# Changing a minibinder against an Imperialibacter protein

The target was a secretion system C-terminal sorting domain-containing protein from an unclassified Imperialibacter, possibly just one domain of it.

Target sequence: MAPAVTGVGDNLADKVQVYPNPAQSYIEVMLPDNITKASYRLTQISGQVVKYGDMQLNGGKTKITVEDIGPGVYLLDISGVRYTEVFRVIKN

Starting binder: QNFYERYGSEELFRRMVRLQEEYYRELNEEISGEEARRMAIALTRRLMEAFFELSREERLRALRRNYRDAERNGERALMELIRRRFALL

Structure prediction before any mutation:
Amino acid sequence: MAPAVTGVGDNLADKVQVYPNPAQSYIEVMLPDNITKASYRLTQISGQVVKYGDMQLNGGKTKITVEDIGPGVYLLDISGVRYTEVFRVIKN
Amino acid sequence: QNFYERYGSEELFRRMVRLQEEYYRELNEEISGEEARRMAIALTRRLMEAFFELSREERLRALRRNYRDAERNGERALMELIRRRFALL
């Protein structure tokens, strides 16, 4: 279980889902309906940003491809104007 | 354990914050300087916490891999930051 990801059904903050973790080819992000604008960054444990972009939400979900980044521990920073959540993701 | 006992120095932390601040500004032209700094501080704390949660072997492997990536990309400032983190293991 990713420590930064809150599970569905715990409370309002738990509606953000990030899976699978560990990831191999992609990370799927599921956001609450009230979030209409968001972006993401994937940052290596060293601090280097390796991937970023705007969230293209389809039914509150989007996929971030990660086949092109190396294995390791990353932080997934999901942010908007007044919203920021950070998730720990392991890429195999 | 307090943050600096784990990460070695306030100077190292501040240098990592500056790196993240630069990334926030590069990736969001509309972000204010104040907000970029605030987010950079928060992310840097999370990076160091995530690093601390790894075993020593995992930390070494992560830093070695990331150093090779930084070297390949010509990121000299990042290479120096990684070297300083090796010294704290």

All structures and binding effects here, however plausible, were computed rather than measured.

## Design 1

L19→R/E35→D/I82→L was applied to the starting binder, the first reference. L19 had rested against target G47, E35 had grazed target V81, and I82 had packed on target S46. The combination was predicted to be harmful. No reliable pose emerged, and the loss could not be assigned to one change.

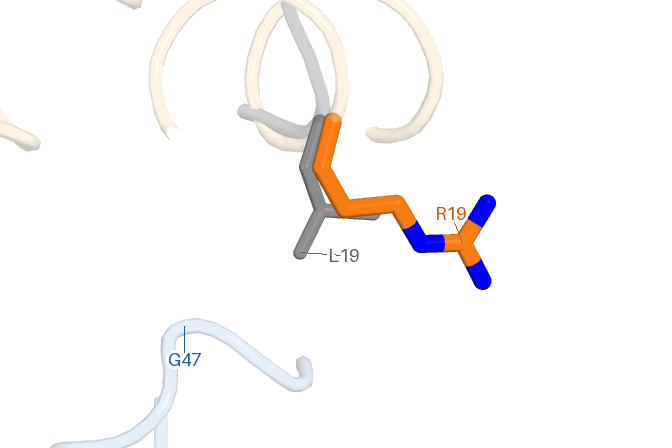
L19→R near target G47, with the old side chain gray, the new one orange and target residues blue. These views use one predicted model apiece and draw its polar contacts as dashes; only those that persist from model to model count as bonds in the text.

## Design 2

L19→R/F51→M/I82→N replaced side chains that lay against target G47, I45 and S46, respectively. Predicted affinity decreased sharply. The binder could not be placed with confidence. All three changes removed hydrophobic bulk or added polarity, which may have weakened packing, but their effects were not separable.

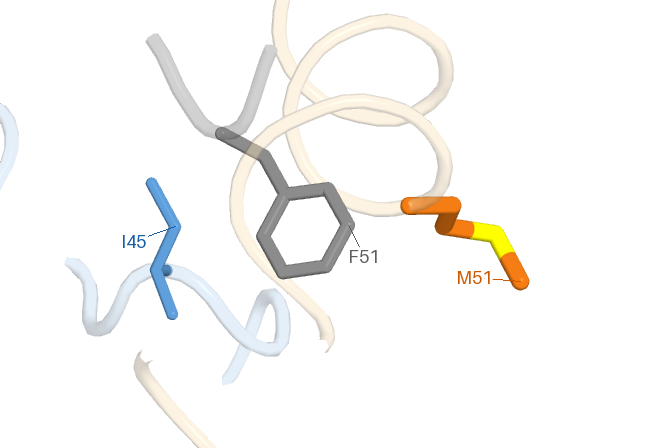
F51→M beside target I45, overlaid on the reference pose.

## Design 3

Y24→H, in helix 2, replaced a tyrosine that packed on target R41 and D77 and hydrogen-bonded to D77. The change was predicted to be harmless, and the reference was kept. H24 gave up D77 but both packed on and hydrogen-bonded to R41, while binder R65 slipped off target P71. A polar ring of either kind apparently suited this charged strand surface.

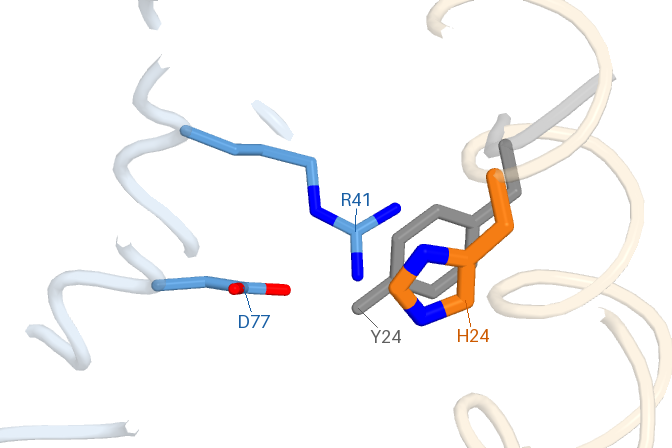
Y24→H with target R41 and D77.

## Design 4

L47→R altered a helix 3 leucine nestled among target T43, I45 and L75. The result was a large predicted loss. No dependable pose was found. A long, charged side chain probably could not be accommodated on this largely nonpolar patch, where it would have to shed water without compensation.

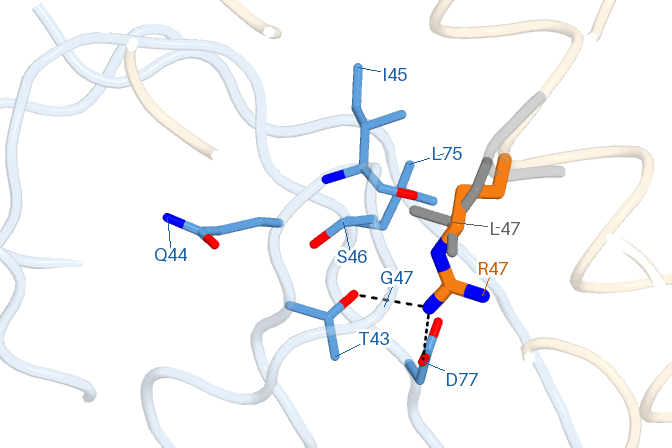
L47→R with target residues including T43, I45 and L75.

## Design 5

I82→V shortened a helix 5 side chain that sat against target S46. This design was predicted to bind worse. Its placement was uncertain, but even one carbon seemed to matter, perhaps for covering the S46 loop or for packing the binder's own helices.

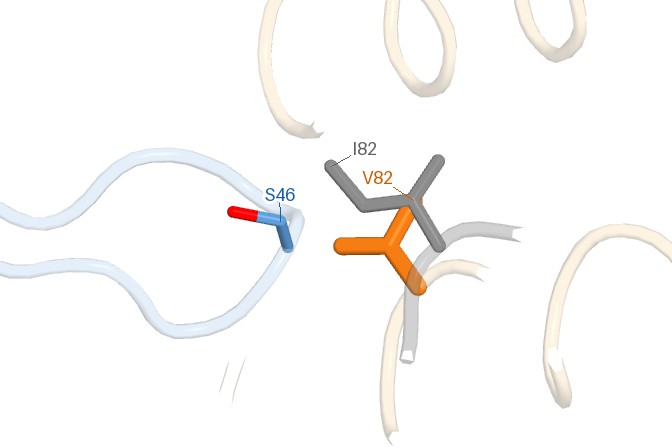
I82→V beside target S46.

## Design 6

Y23→H/L43→I/N66→D touched three helices. Y23 had packed on target Q48 and V49, and L43 on target L75 and V86. N66 had lain against target Q44 and S46, hydrogen-bonding to the S46 backbone.

Predicted affinity increased, and this design became the reference. H23 retained only V49, and I43 kept both partners. D66 preserved the asparagine's contacts and added a hydrogen bond to the S46 side chain. Binder R65 traded packing on target P71 for a hydrogen bond to target Y74. A carboxylate is a good acceptor for a serine hydroxyl, a plausible source of the gain, though no change was isolated.

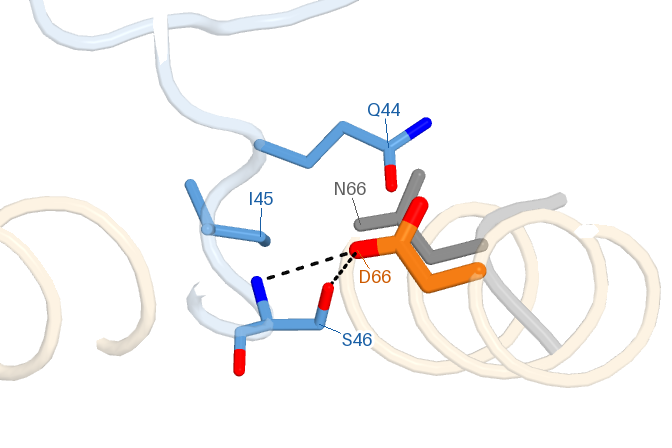
N66→D with target Q44, I45 and S46.

## Design 7

L78→K put a charge in helix 5, where leucine had leaned on target Q48. It was predicted to be very harmful. The complex had no trustworthy pose. Leucine may have supplied a compact nonpolar surface, to the target loop or to neighboring helices, that flexible lysine could not.

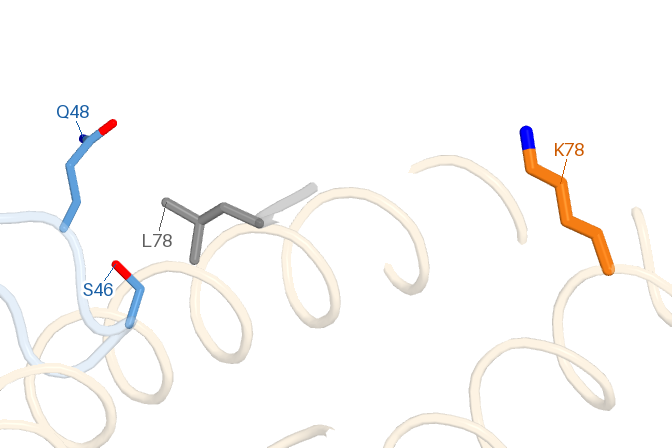
L78→K near target S46 and Q48, overlaid on the reference pose.

## Design 8

E75→Q neutralized a loop residue that only brushed target Q48. Predicted affinity was essentially unchanged, and the reference stood. Q75 made the same glancing contact, suggesting that charge mattered little at this edge.

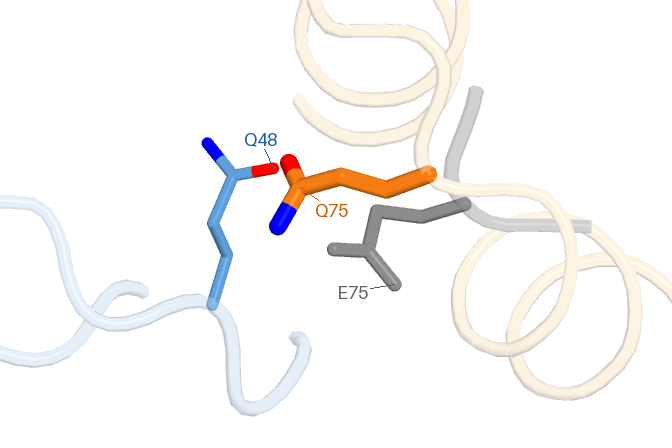
E75→Q near target Q48.

## Design 9

Q20→Y/Y24→W/R85→F introduced larger or new aromatic rings. Q20 had hydrogen-bonded to target R41 and the G47 backbone, Y24 had packed on target R41 and bonded to D77, and R85 had bonded to the target I45 backbone. The design was predicted to bind much worse. Its pose was unresolved. Crowding and lost hydrogen bonds were both possible causes, with no single change identifiable.

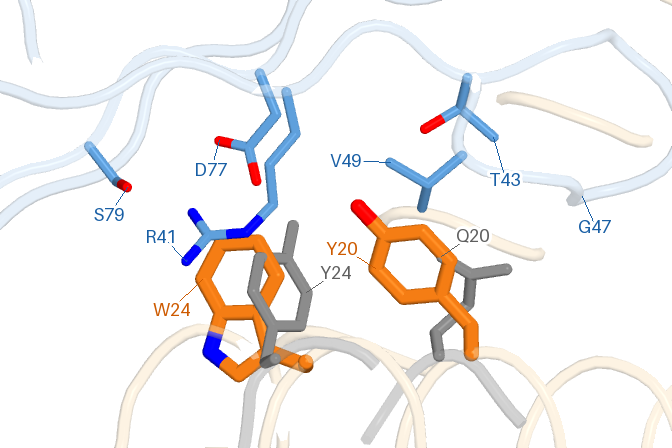
Q20→Y/Y24→W with target residues including R41, G47 and D77.

## Design 10

D66→L removed the helix 4 carboxylate that packed on target Q44 and S46 and bonded to both the backbone and side chain of S46. A large predicted loss followed. L66 still touched S46 but could form neither bond. Binder R65 settled against target Q44, while binder D69, L78 and I82 lost their contacts with target Q44, Q48 and S46, respectively. The polar anchor had probably held this whole loop in place.

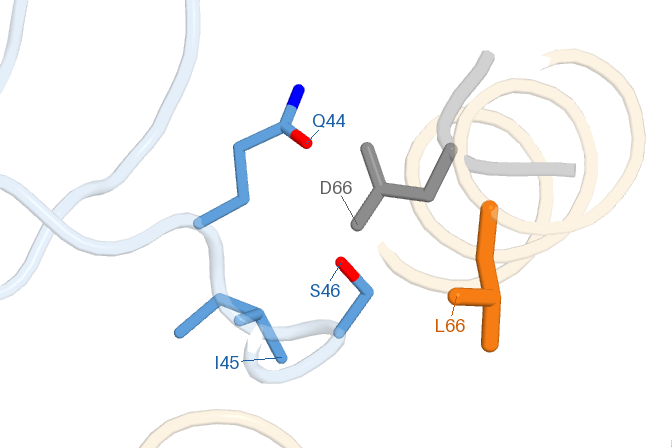
D66→L with target Q44, I45 and S46.

## Design 11

L47→R was tried again, now on the design 6 reference, where leucine still contacted target T43, I45 and L75. Predicted affinity decreased steeply. Once more no convincing pose appeared, supporting the inference that this patch needed a nonpolar partner.

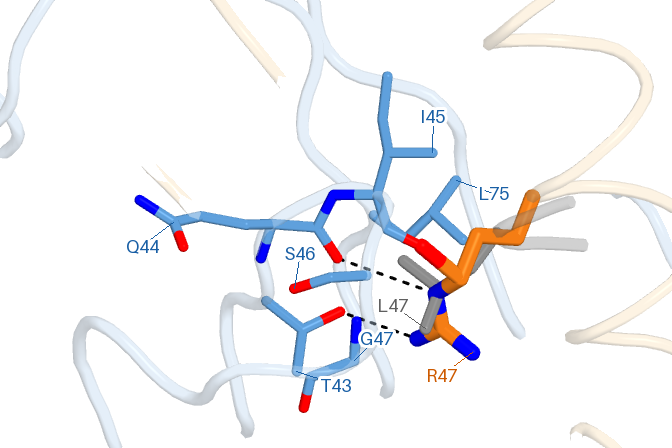
L47→R with target residues including T43, I45 and L75.

## Design 12

R65→E reversed the charge of a helix 4 residue that hydrogen-bonded to target Y74 and the P71 backbone. The change was predicted to be harmful. E65 made no lasting contact with the target. Glutamate is shorter and cannot donate a hydrogen bond to a backbone carbonyl, which likely explained the loss.

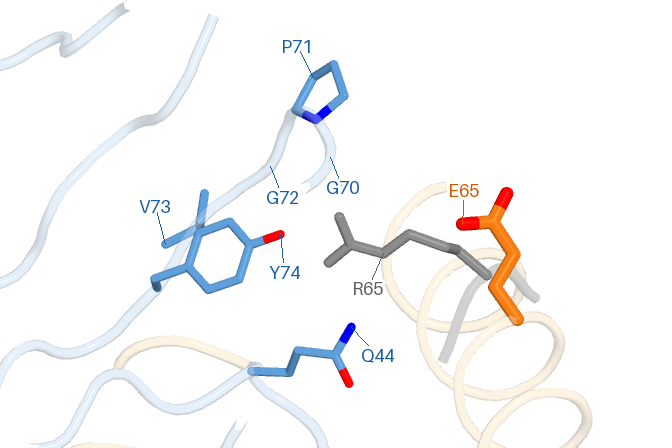
R65→E with target residues including P71 and Y74.

## Design 13

Q20→K/I43→F/R65→V altered Q20, bonded to target R41 and the G47 backbone; I43, packed on target L75 and V86; and R65, bonded to target P71 and Y74. This design was predicted to bind far worse.

The pose shifted. K20 formed a salt bridge with target D77, F43 lay on D77 and V86, and V65 scarcely reached P71. Binder Y24 and L47 lost their packing on target R41 and T43, respectively, and the salt bridge from binder E53 to target R88 broke. One new ion pair apparently could not offset the wider disruption.

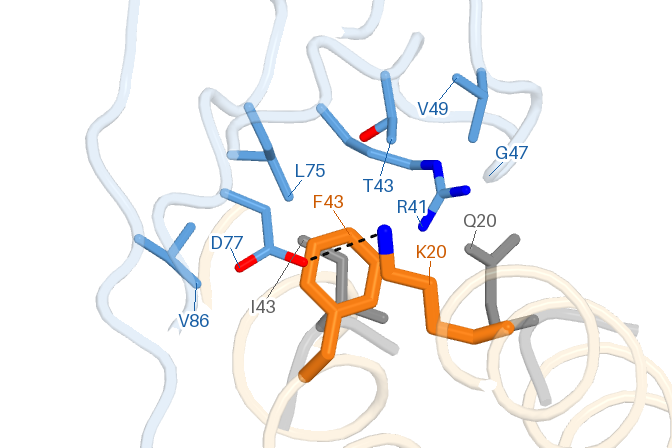
I43→F/Q20→K with target residues including R41, L75, D77 and V86.

## Design 14

L54→E changed a loop leucine in light contact with target I45, V73 and R88. Predicted affinity decreased. The binder took a different pose, in which E54 had no stable partner. A charge beside the nonpolar I45 and V73 may have been unfavorable, although such faint contacts explained little.

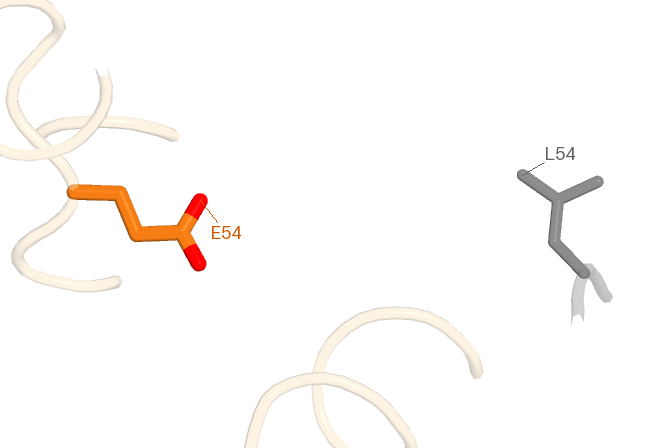
L54→E, with the old binder overlaid on the new pose and no target residue close enough to draw.

## Design 15

R65→Y replaced the arginine that bonded to target Y74 and the P71 backbone. It was predicted to be harmless, leaving the reference in place. Y65 packed on target G70 and hydrogen-bonded to its backbone, and binder E30 gained a salt bridge with target K37. Alongside design 12, this suggested that reach and a hydrogen-bond donor mattered more than positive charge.

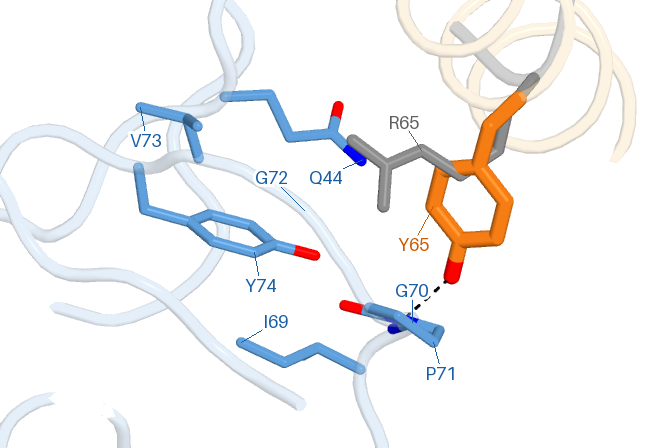
R65→Y with target residues including G70, P71 and Y74.

## Design 16

I43→L/D66→Y/R85→I restored the original leucine opposite target L75 and V86, and replaced D66 and R85, which bonded to target S46 and the I45 backbone, respectively. The outcome was a large predicted loss. The docking was too uncertain to read. Since the starting binder had carried L43, the two lost polar anchors were the likelier cause.

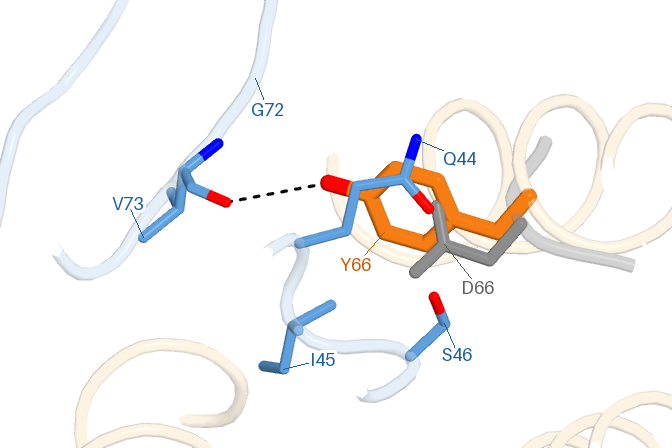
D66→Y with target residues including Q44, I45 and S46.

## Design 17

Q20→Y/H23→I/R46→L changed Q20, bonded to target R41 and the G47 backbone; H23, resting on target V49; and R46, which packed on target V86 and bonded to its backbone. The set was predicted to be strongly harmful. No credible pose resulted. Every design replacing Q20 had fared badly, but always alongside other changes, so its role remained an inference.

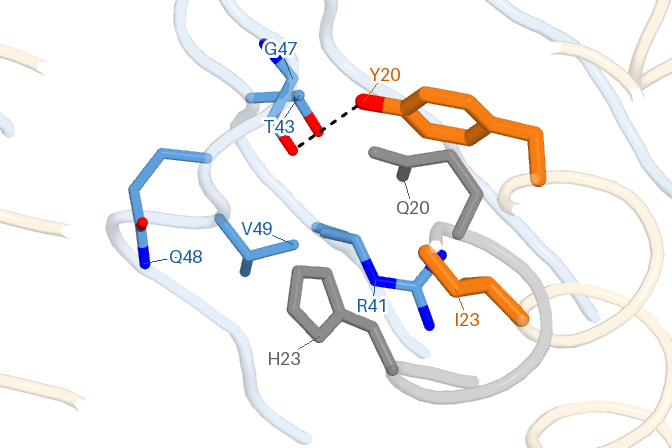
Q20→Y/H23→I with target residues including R41, G47 and V49.

## Design 18

L19→R was tested alone, at a helix 2 position that no longer held a steady target contact. It was predicted to be helpful and became the reference. R19 only skimmed target G47, too little to explain the gain. The result cautioned against blaming this change for designs 1 and 2, although their background differed.

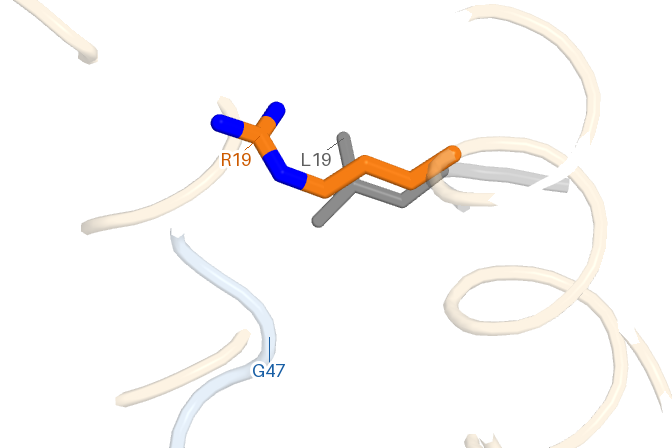
L19→R near target G47.

## Design 19

E35→M replaced a helix 3 glutamate that lightly touched target V81 and R82. The design was predicted to bind better and was carried forward. M35 packed on R82, binder E30 gained packing on V81, and binder M39 met target R82 and Y83. Methionine probably suited the aliphatic stem of R82 and let the binder settle against this loop.

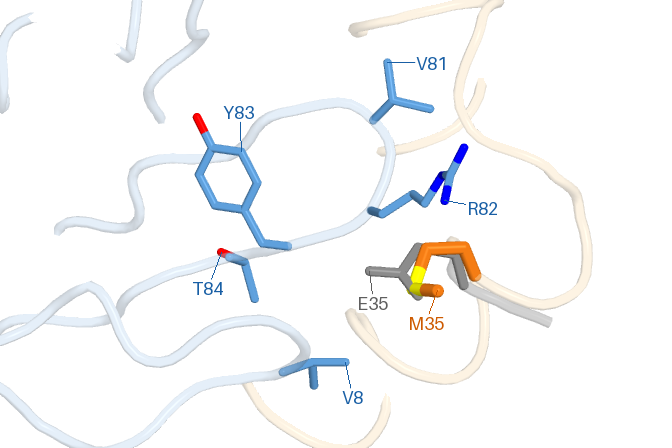
E35→M with target residues including V81, R82 and Y83.

## What the predictions favored

Design 19 was the best overall, carrying L19→R/Y23→H/E35→M/L43→I/N66→D. It had a confidently modelled interface and was predicted to bind far better than the starting binder.

Final binder: QNFYERYGSEELFRRMVRRQEEHYRELNEEISGEMARRMAIAITRRLMEAFFELSREERLRALRRDYRDAERNGERALMELIRRRFALL

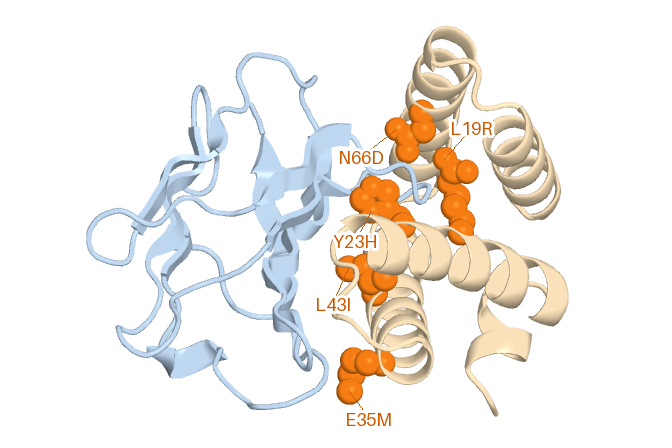
The final complex, with the target pale blue, the binder pale orange and side chains differing from the start as orange spheres.

The predictions favored a nonpolar center, with binder L47, I43 and F51 covering target T43, I45, L75 and V86. Methionines at binder 35 and 39 extended the packing onto target R82 and Y83.

The target loop from Q44 to Q48 favored hydrogen-bonding partners, above all a small acceptor at binder 66, supported by binder Q20, D69 and R85 and flanked by hydrophobic L78 and I82. Binder 24 accepted either tyrosine or histidine against target R41, and binder 65 a long donor, arginine or tyrosine, near target G70 and P71. Arginine was favored at binder 19 for unclear reasons.

The predictions argued against charge at binder 47, 54 or 78, glutamate at 65, a shorter side chain at 82, and trading the polar anchors for hydrophobic or aromatic bulk.